The binder covers a patch of a nucleotidyltransferase from Candidatus Aerophobetes bacterium Ae_b3a, made up of helical surfaces, an adjoining loop and the edge of a strand.

Target: MTQEEVLQIVIATLEKNNIPYMLTGAIAVNYYGRPRLTHGVDIILNIERKHIQSIVDAFHQEFYISLEGIEDAIRHRTAFNIIHNETGLKIDFWMLTDEEYDKTRFSRKKRQTIFDRGMHISSAEDIILIKLLWYKNSTSEKHIIDAEGILQVQGNSIDNNYLIKWAEKLSVRGILKKLLKTA

Starting binder, the first reference: MPEVFKSEEFDEKLVRFVRELLKDPSGLLEKTVKFIKENGVPNPTKREVQHVRFSAKLRAMVLRKRAQQ

Modelled complex:
């Protein structure tokens, strides 16, 4: 079994159980921007305590999964992971927060074909914005390189007005302005 | 995870590896192992091989889609 087949199974399971989700992070950077080795997959989940048992039942046989980890992630609106035992594919599930931007980017998810399966993935604009937020809150240049790469690769398909509106609200307008001048 | 896998140099070599795979996709597993060994990891784990192969397939799919535009 390959890691792309494992991802397909995880996505099919989420959809079968009517669990809202959105691919983000390094897989989305690769999809929209420049190449980067991925060591796992990031997925935003919109779940509640009532989903816990179905998630555990779906994954416990072939994946590392922690009931305490899921409960803690829901309580604190953080993350839990699963790790496929055979292939080592790691999936980080991030809890959707109640923040206005988080709800906005989740509502803008796109349906794209990834590994021959339809999957929900973040918009290119929202990956740029998330990378700017990470850059603002860290010293890592990797995030700005990723954002610049998406701007350059996507070109005229990017909604600059949407970017500027939310960069203002997220207090990253200065960073975005520099990238838009060089893009 | 070896530090070499985190470098920008490795990402560039991965792009070239994927371009060769698009020309001849046969033997993906063997080619992936050879690629890893040639780039400073002489005894890759099964998980390391899977991660590099996953990233290569993702990139190949993206490049194929962009070429069809």
């Amino acid at each position: 079994m390959t890691q792309e087949e494992v991802l397909q199974i995880v996505i099919a399971t989420l959809e079968k159980n009517n669990i809202p989700y959105m691919l983000t992070g390094a897989i989305a950077v690769n999809y929209y921007g420049r190449p980067r080795l991925t060591h796992g997959v990031d997925i935003i989940l919109n779940i509640e305590r009532k989903h816990i048992q179905s998630i555990v039942d779906a994954f416990h046989q072939e994946f590392y999964i922690s009931l305490e980890g899921i409960e803690d992630a829901i309580r604190h609106r953080t993350a839990f992971n699963i790790i496929h035992n055979e292939t080592g594919l790691k999936i980080d599930f991030w809890m959707l927060t109640d923040e206005e931007y988080d709800k906005t980017r989740f509502s803008r998810k796109k349906r794209q074909t990834i590994f021959d399966r339809g999957m929900h993935i973040s918009s290119a604009e929202d990956i740029i914005l998330i990378k700017l937020l990470w850059y603002k809150n860290s010293t890592s240049e990797k995030h700005i390189i990723d954002a610049e790469g998406i701007l350059q690769v996507q070109g005229n398909s990017i909604d600059n007005n949407y970017l500027i509106k939310w960069a203002e609200k997220l207090s990253v307008r200065g960073i975005l302005k520099k990238l838009l001048k060089t893009a | 995870m070896p530090e070499v896998f985190k470098s920008e140099e490795f990402d560039e070599k991965l792009v070239r590896f994927v371009r060769e795979l698009l020309k001849d996709p046969s033997g993906l597993l063997e080619k992936t192992v050879k690629f890893i060994k040639e780039n400073g990891v002489p005894n890759p784990t099964k998980r390391e091989v899977q991660h590099v192969r996953f990233s290569a397939k993702l990139r190949a799919m993206v490049l194929r889609k962009r070429a069809q535009q």

The binder's third helix runs from target Gln3 and Glu4 to Tyr31 and Phe115, while its first helix and N-terminus meet the target loop from Pro35 to His39. All structures and effects described here come from computation, not experiment.

Leu29 to Asp, Thr32 to Ile, His51 to Val and Val62 to Ile: a better binder, by prediction. Position 51 trades a hydrogen bond with target Gln3 for nonpolar contact with Leu37, and Ile62 reaches target Asn30 as well as Tyr31. Positions 29 and 32 lie off the interface. Improved packing may outweigh the backbone hydrogen bonds that binder Arg59 loses. All four substitutions enter the reference.

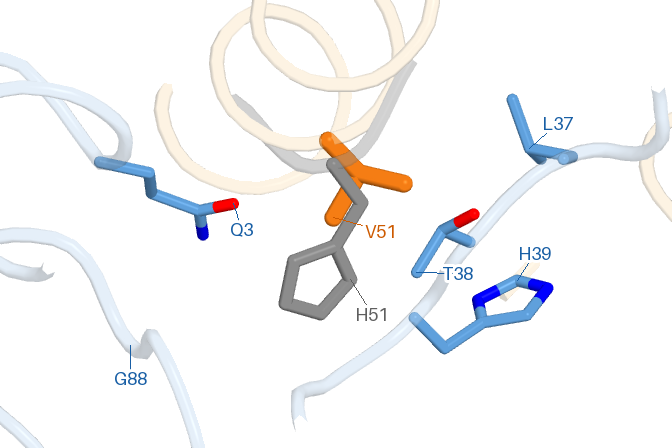
His51 to Val near target Gln3 and Leu37, with the old side chain gray, the new one orange and target residues blue. Throughout, dashed lines are the polar contacts of just the one model drawn; the description keeps to bonds found in a majority of the models.

Between the reference and the variant with Lys13 to Glu and Met61 to Glu, the prediction favors neither. Position 13 makes no lasting contact. Glu61 still rests against target Ile114 and adds a hydrogen bond to the Phe115 backbone, but repulsion from nearby Asp116 may offset that gain. The reference stays.

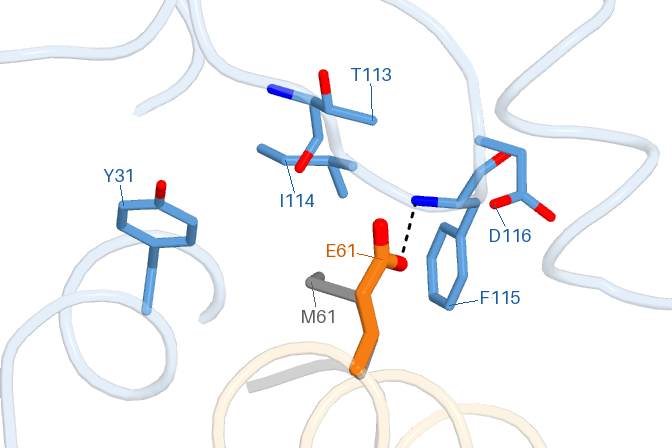
Met61 to Glu beside target Ile114, Phe115 and Asp116.

Introducing Asp11 to Glu, Val51 to Thr, Phe54 to His and Ser55 to Arg sharply lowers predicted affinity. The variant cannot be placed reliably, so any explanation rests on the old contacts. Phe54 sits among target Leu7, Val41 and Phe115, which should suit histidine less well, and arginine may be too large for serine's place against Leu37 and Thr38.

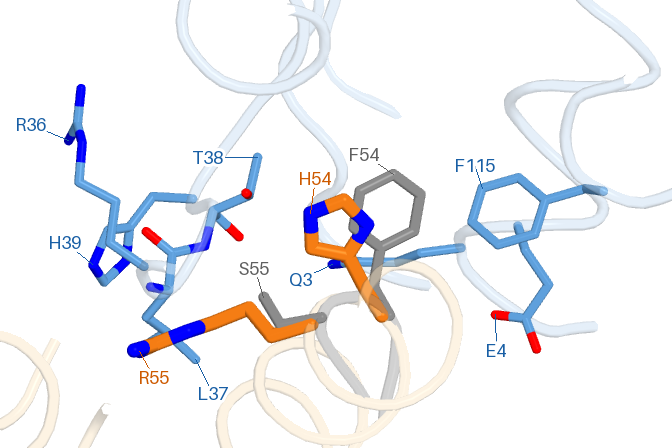
Phe54 to His and Ser55 to Arg, overlaid on the reference pose near target Leu37, Thr38 and Phe115.

Next to the reference, the variant with Met1 to Ala and Lys57 to Ile is predicted to bind worse. Ala1 only grazes target His39, where methionine makes firm contact. Ile57 leaves target Glu4 for Phe115, giving up a positive charge beside an acid. Either loss could be responsible.

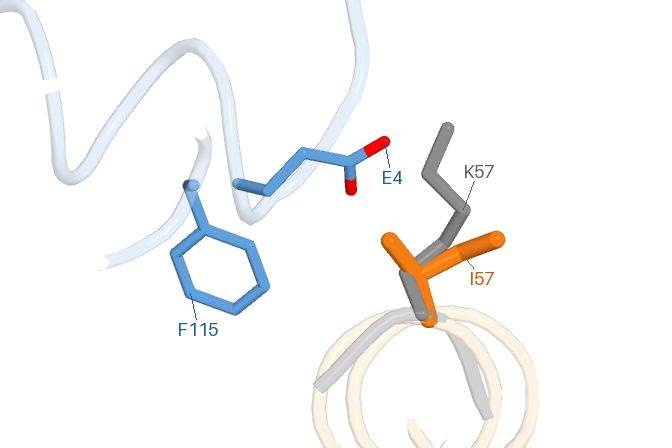
Lys57 to Ile with target Glu4 and Phe115.

Asp11 to Glu, Arg53 to Tyr, Lys57 to Tyr and Met61 to Ile: a far worse predicted binder, with no dependable bound structure. The tyrosines remove both positive charges beside target Glu4, including the Arg53 salt bridge. The longer Glu11 may also disturb the hydrogen bond to the target's Leu37 backbone.

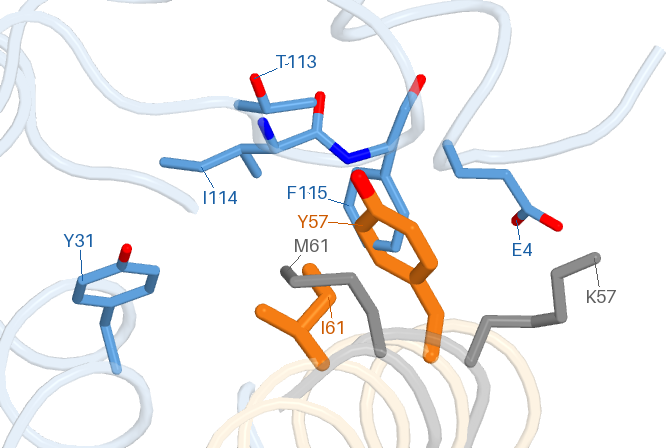
Lys57 to Tyr and Met61 to Ile, overlaid on the reference pose near target Glu4 and Ile114.

Of the reference and the variant with Phe5 to Asn, Val52 to Gln, Phe54 to Ala and Ser55 to Lys, the reference is by far the better predicted binder. The variant's position is uncertain. It removes the rings that cover target Leu37 and the Leu7 patch, and lysine may crowd the loop at Thr38.

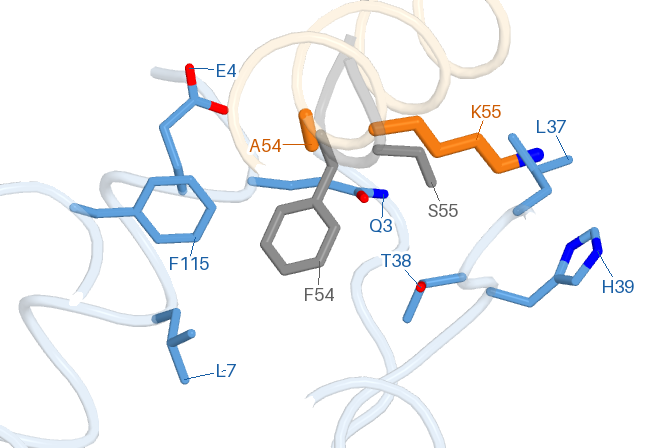
Phe54 to Ala and Ser55 to Lys, overlaid on the reference pose near target Leu7, Leu37 and Thr38.

Introducing Ile62 to Asn and Lys65 to Phe greatly reduces predicted affinity. Asn62 hydrogen-bonds to the target backbone at Asn30, Tyr31 and Gly33, but binder Arg66 loses its bonds to the last two, suggesting competition for the same partners. Phe65 cannot replace lysine's hydrogen bonds to target Tyr31 and Thr113, and makes only slight contact.

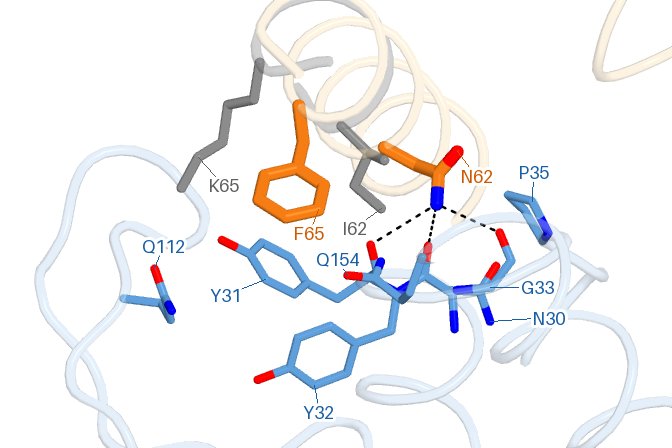
Ile62 to Asn and Lys65 to Phe around target Asn30, Tyr31 and Gly33.

Compared with the reference, the variant with Phe10 to Pro, Arg47 to Gln, Val51 to Ala and Leu58 to Ile is expected to bind far worse. No trustworthy complex emerges. Pro10 and Ala51 take nonpolar surface away from target Leu37, and proline may distort the first helix. Isoleucine, branched closer to the backbone, may not match leucine's fit against target Ile27 and Phe115.

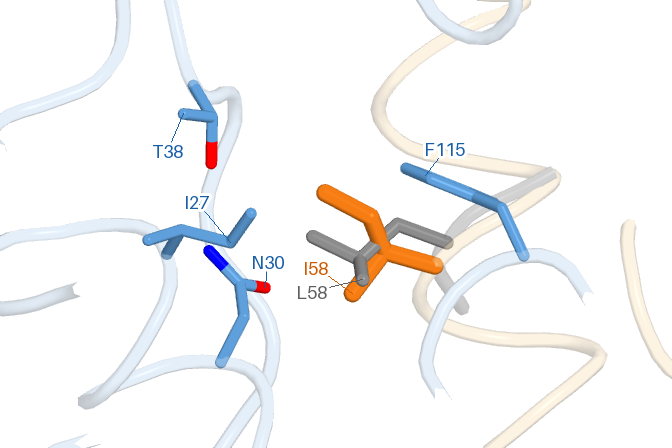
Leu58 to Ile among target Ile27, Asn30 and Phe115.

Arg59 to Ile and Met61 to Glu: a far better binder, by prediction. Arg59 has no hydrogen bonds to the target left in the reference and simply leans on Pro35. Ile59 contacts both Pro35 and Arg36, and removes a positive charge from beside that arginine. Glu61 lies against target Ile114 and Phe115 and bonds to the latter's backbone, while binder Leu14 gains contact with target Leu37. The earlier neutral design with Glu61 points toward Ile59 as the main cause, though the two may cooperate. Both enter the reference.

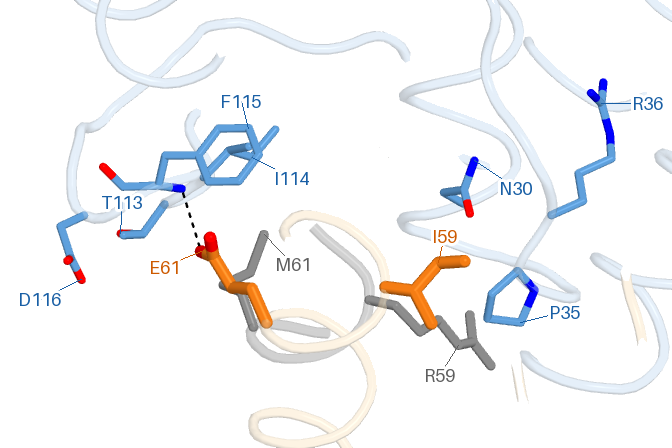
Arg59 to Ile and Met61 to Glu with target Pro35, Arg36, Ile114 and Phe115.

Of the new reference and the variant with Arg47 to Lys, Glu48 to Asp, Gln50 to His and Ser55 to Asn, neither is clearly the better predicted binder. Asn55 preserves serine's contact with target Leu37 and its hydrogen bond to the Thr38 backbone. His50 settles against target Gln3 and Thr87 without evident benefit, and positions 47 and 48 remain peripheral. The reference is kept.

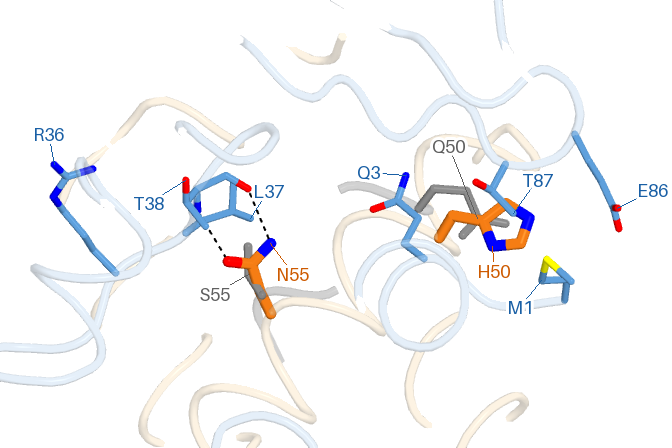
Gln50 to His and Ser55 to Asn near target Gln3, Thr87, Leu37 and Thr38.

Introducing Arg19 to Glu and Gly27 to Lys leaves predicted affinity about the same. Neither position contacts the target consistently, which probably explains why even a charge reversal is tolerated.

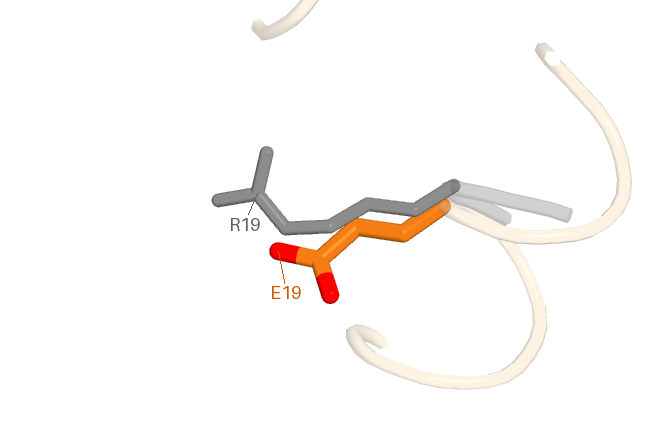
Arg19 to Glu, with no target residue close enough to show.

Next to the reference, the variant with Arg53 to Lys, Leu58 to Ala, Ile59 to Arg and Ile62 to Leu is predicted to bind far worse, and its placement is unreliable. Alanine probably leaves a gap against target Ile27 and Phe115, and position 59 again brings a positive charge toward target Arg36.

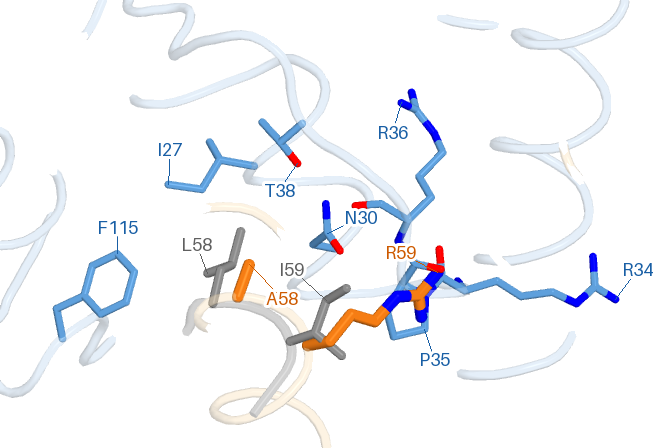
Leu58 to Ala and Ile59 to Arg, overlaid on the reference pose near target Ile27, Arg36 and Phe115.

Val51 to Thr, Ile59 to Asn, Glu61 to Arg and Ile62 to His: a much weaker predicted binder. Thr51 still touches target Leu37. Arg61 forms a salt bridge with target Asp116 but abandons Ile114 and Phe115. Asn59 and His62 gain hydrogen bonds around target Asn30 and Tyr31, while binder Lys65 and Arg66 each lose a backbone partner. The new polar contacts appear to be a poor exchange for the packing they replace.

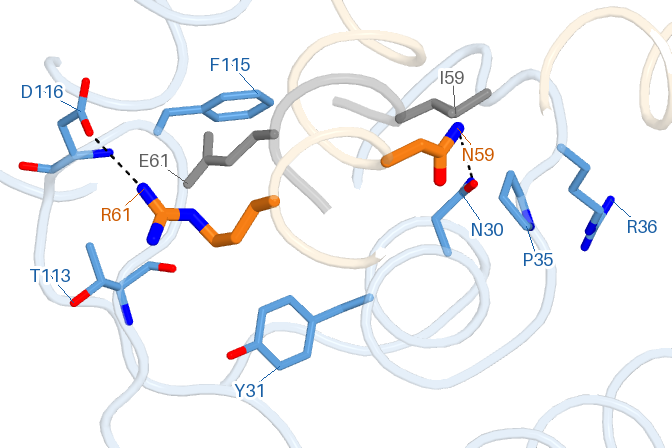
Ile59 to Asn and Glu61 to Arg with target Asn30, Pro35, Phe115 and Asp116.

Between the reference and the variant with Met1 to His, Phe54 to Ser, Lys65 to Thr and Arg66 to Leu, the prediction strongly favors the reference. The variant has no credible docked arrangement. Serine cannot fill the space of Phe54, and Thr65 and Leu66 probably forfeit the hydrogen bonds to the target backbone at Thr113, Asn30, Tyr31 and Gly33.

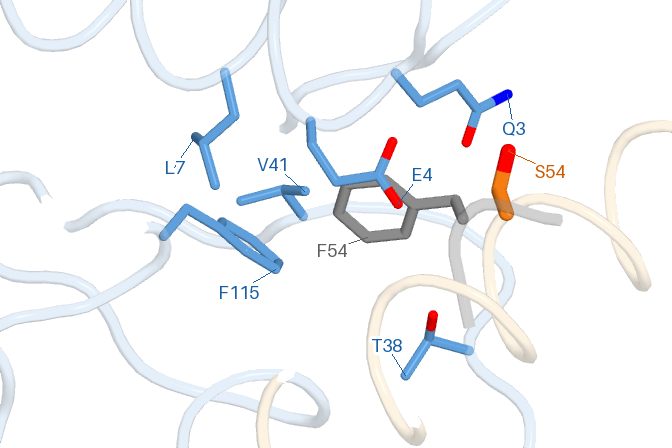
Phe54 to Ser among target Leu7, Val41 and Phe115.

Introducing Phe5 to Arg, Val15 to Leu, Lys57 to Arg and Glu61 to Asp lowers predicted affinity. Leu15 keeps target Pro35, and Arg57 keeps the salt bridge with target Glu4. The likelier costs are Arg5, which leaves target Leu37 and His39, and the shorter Asp61, which retains the backbone bond to target Phe115 but loses its packing and sits near Asp116.

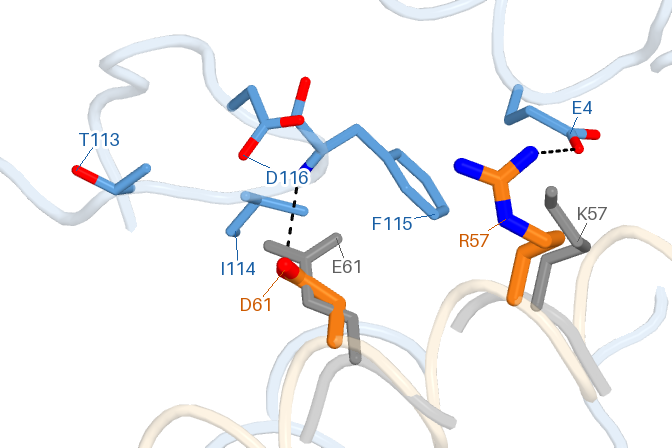
Lys57 to Arg and Glu61 to Asp with target Glu4, Phe115 and Asp116.

Next to the reference, the variant with Leu22 to Met and Gln68 to Lys is predicted to bind about equally well. Both positions are clear of the interface before and after, and neither substitution is kept.

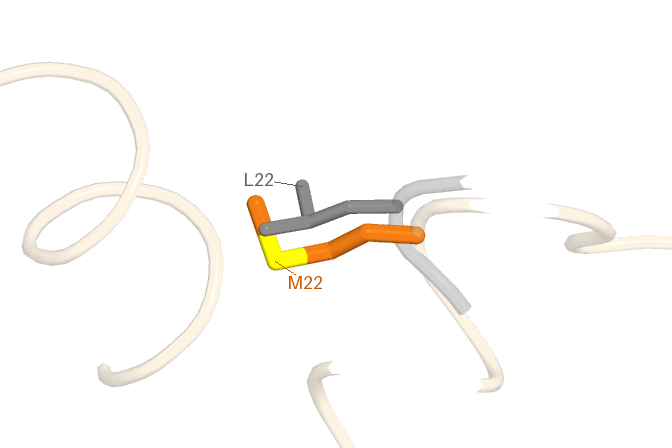
Leu22 to Met, with no target residue in range.

The best design combines Leu29 to Asp, Thr32 to Ile, His51 to Val, Arg59 to Ile, Met61 to Glu and Val62 to Ile. It is predicted to bind far better than the start, with a confidently modelled interface.

Final binder: MPEVFKSEEFDEKLVRFVRELLKDPSGLDEKIVKFIKENGVPNPTKREVQVVRFSAKLIAEILRKRAQQ

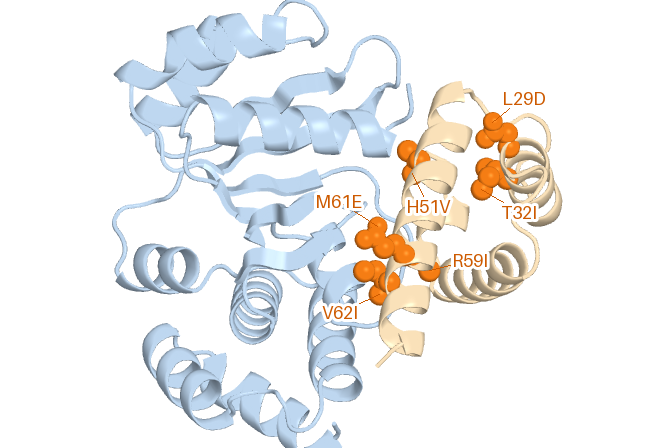
The final complex, with the target pale blue, the binder pale orange and the changed side chains as orange spheres.

The predictions favor a nonpolar center, although grouped substitutions leave each residue's share uncertain. Binder Phe54 and Leu58 cover target Leu7, Ile27, Val41 and Phe115, while Phe5, Phe10, Leu14 and Val51 surround target Leu37. Isoleucine is favored at binder position 59 against target Pro35 and Arg36, and at 62 against Asn30 and Tyr31.

Around that center, the predictions favor positive side chains at binder positions 53 and 57 for target Glu4, and a small hydrogen-bonding one at 55 for the Thr38 backbone. Asp11, Glu61, Lys65 and Arg66 also bond to the target backbone. The predictions disfavor designs that shrink Phe54 or Leu58, put a long basic side chain at 55, or replace the packing at 59 and 62 with polar groups, even when those groups find new hydrogen bonds.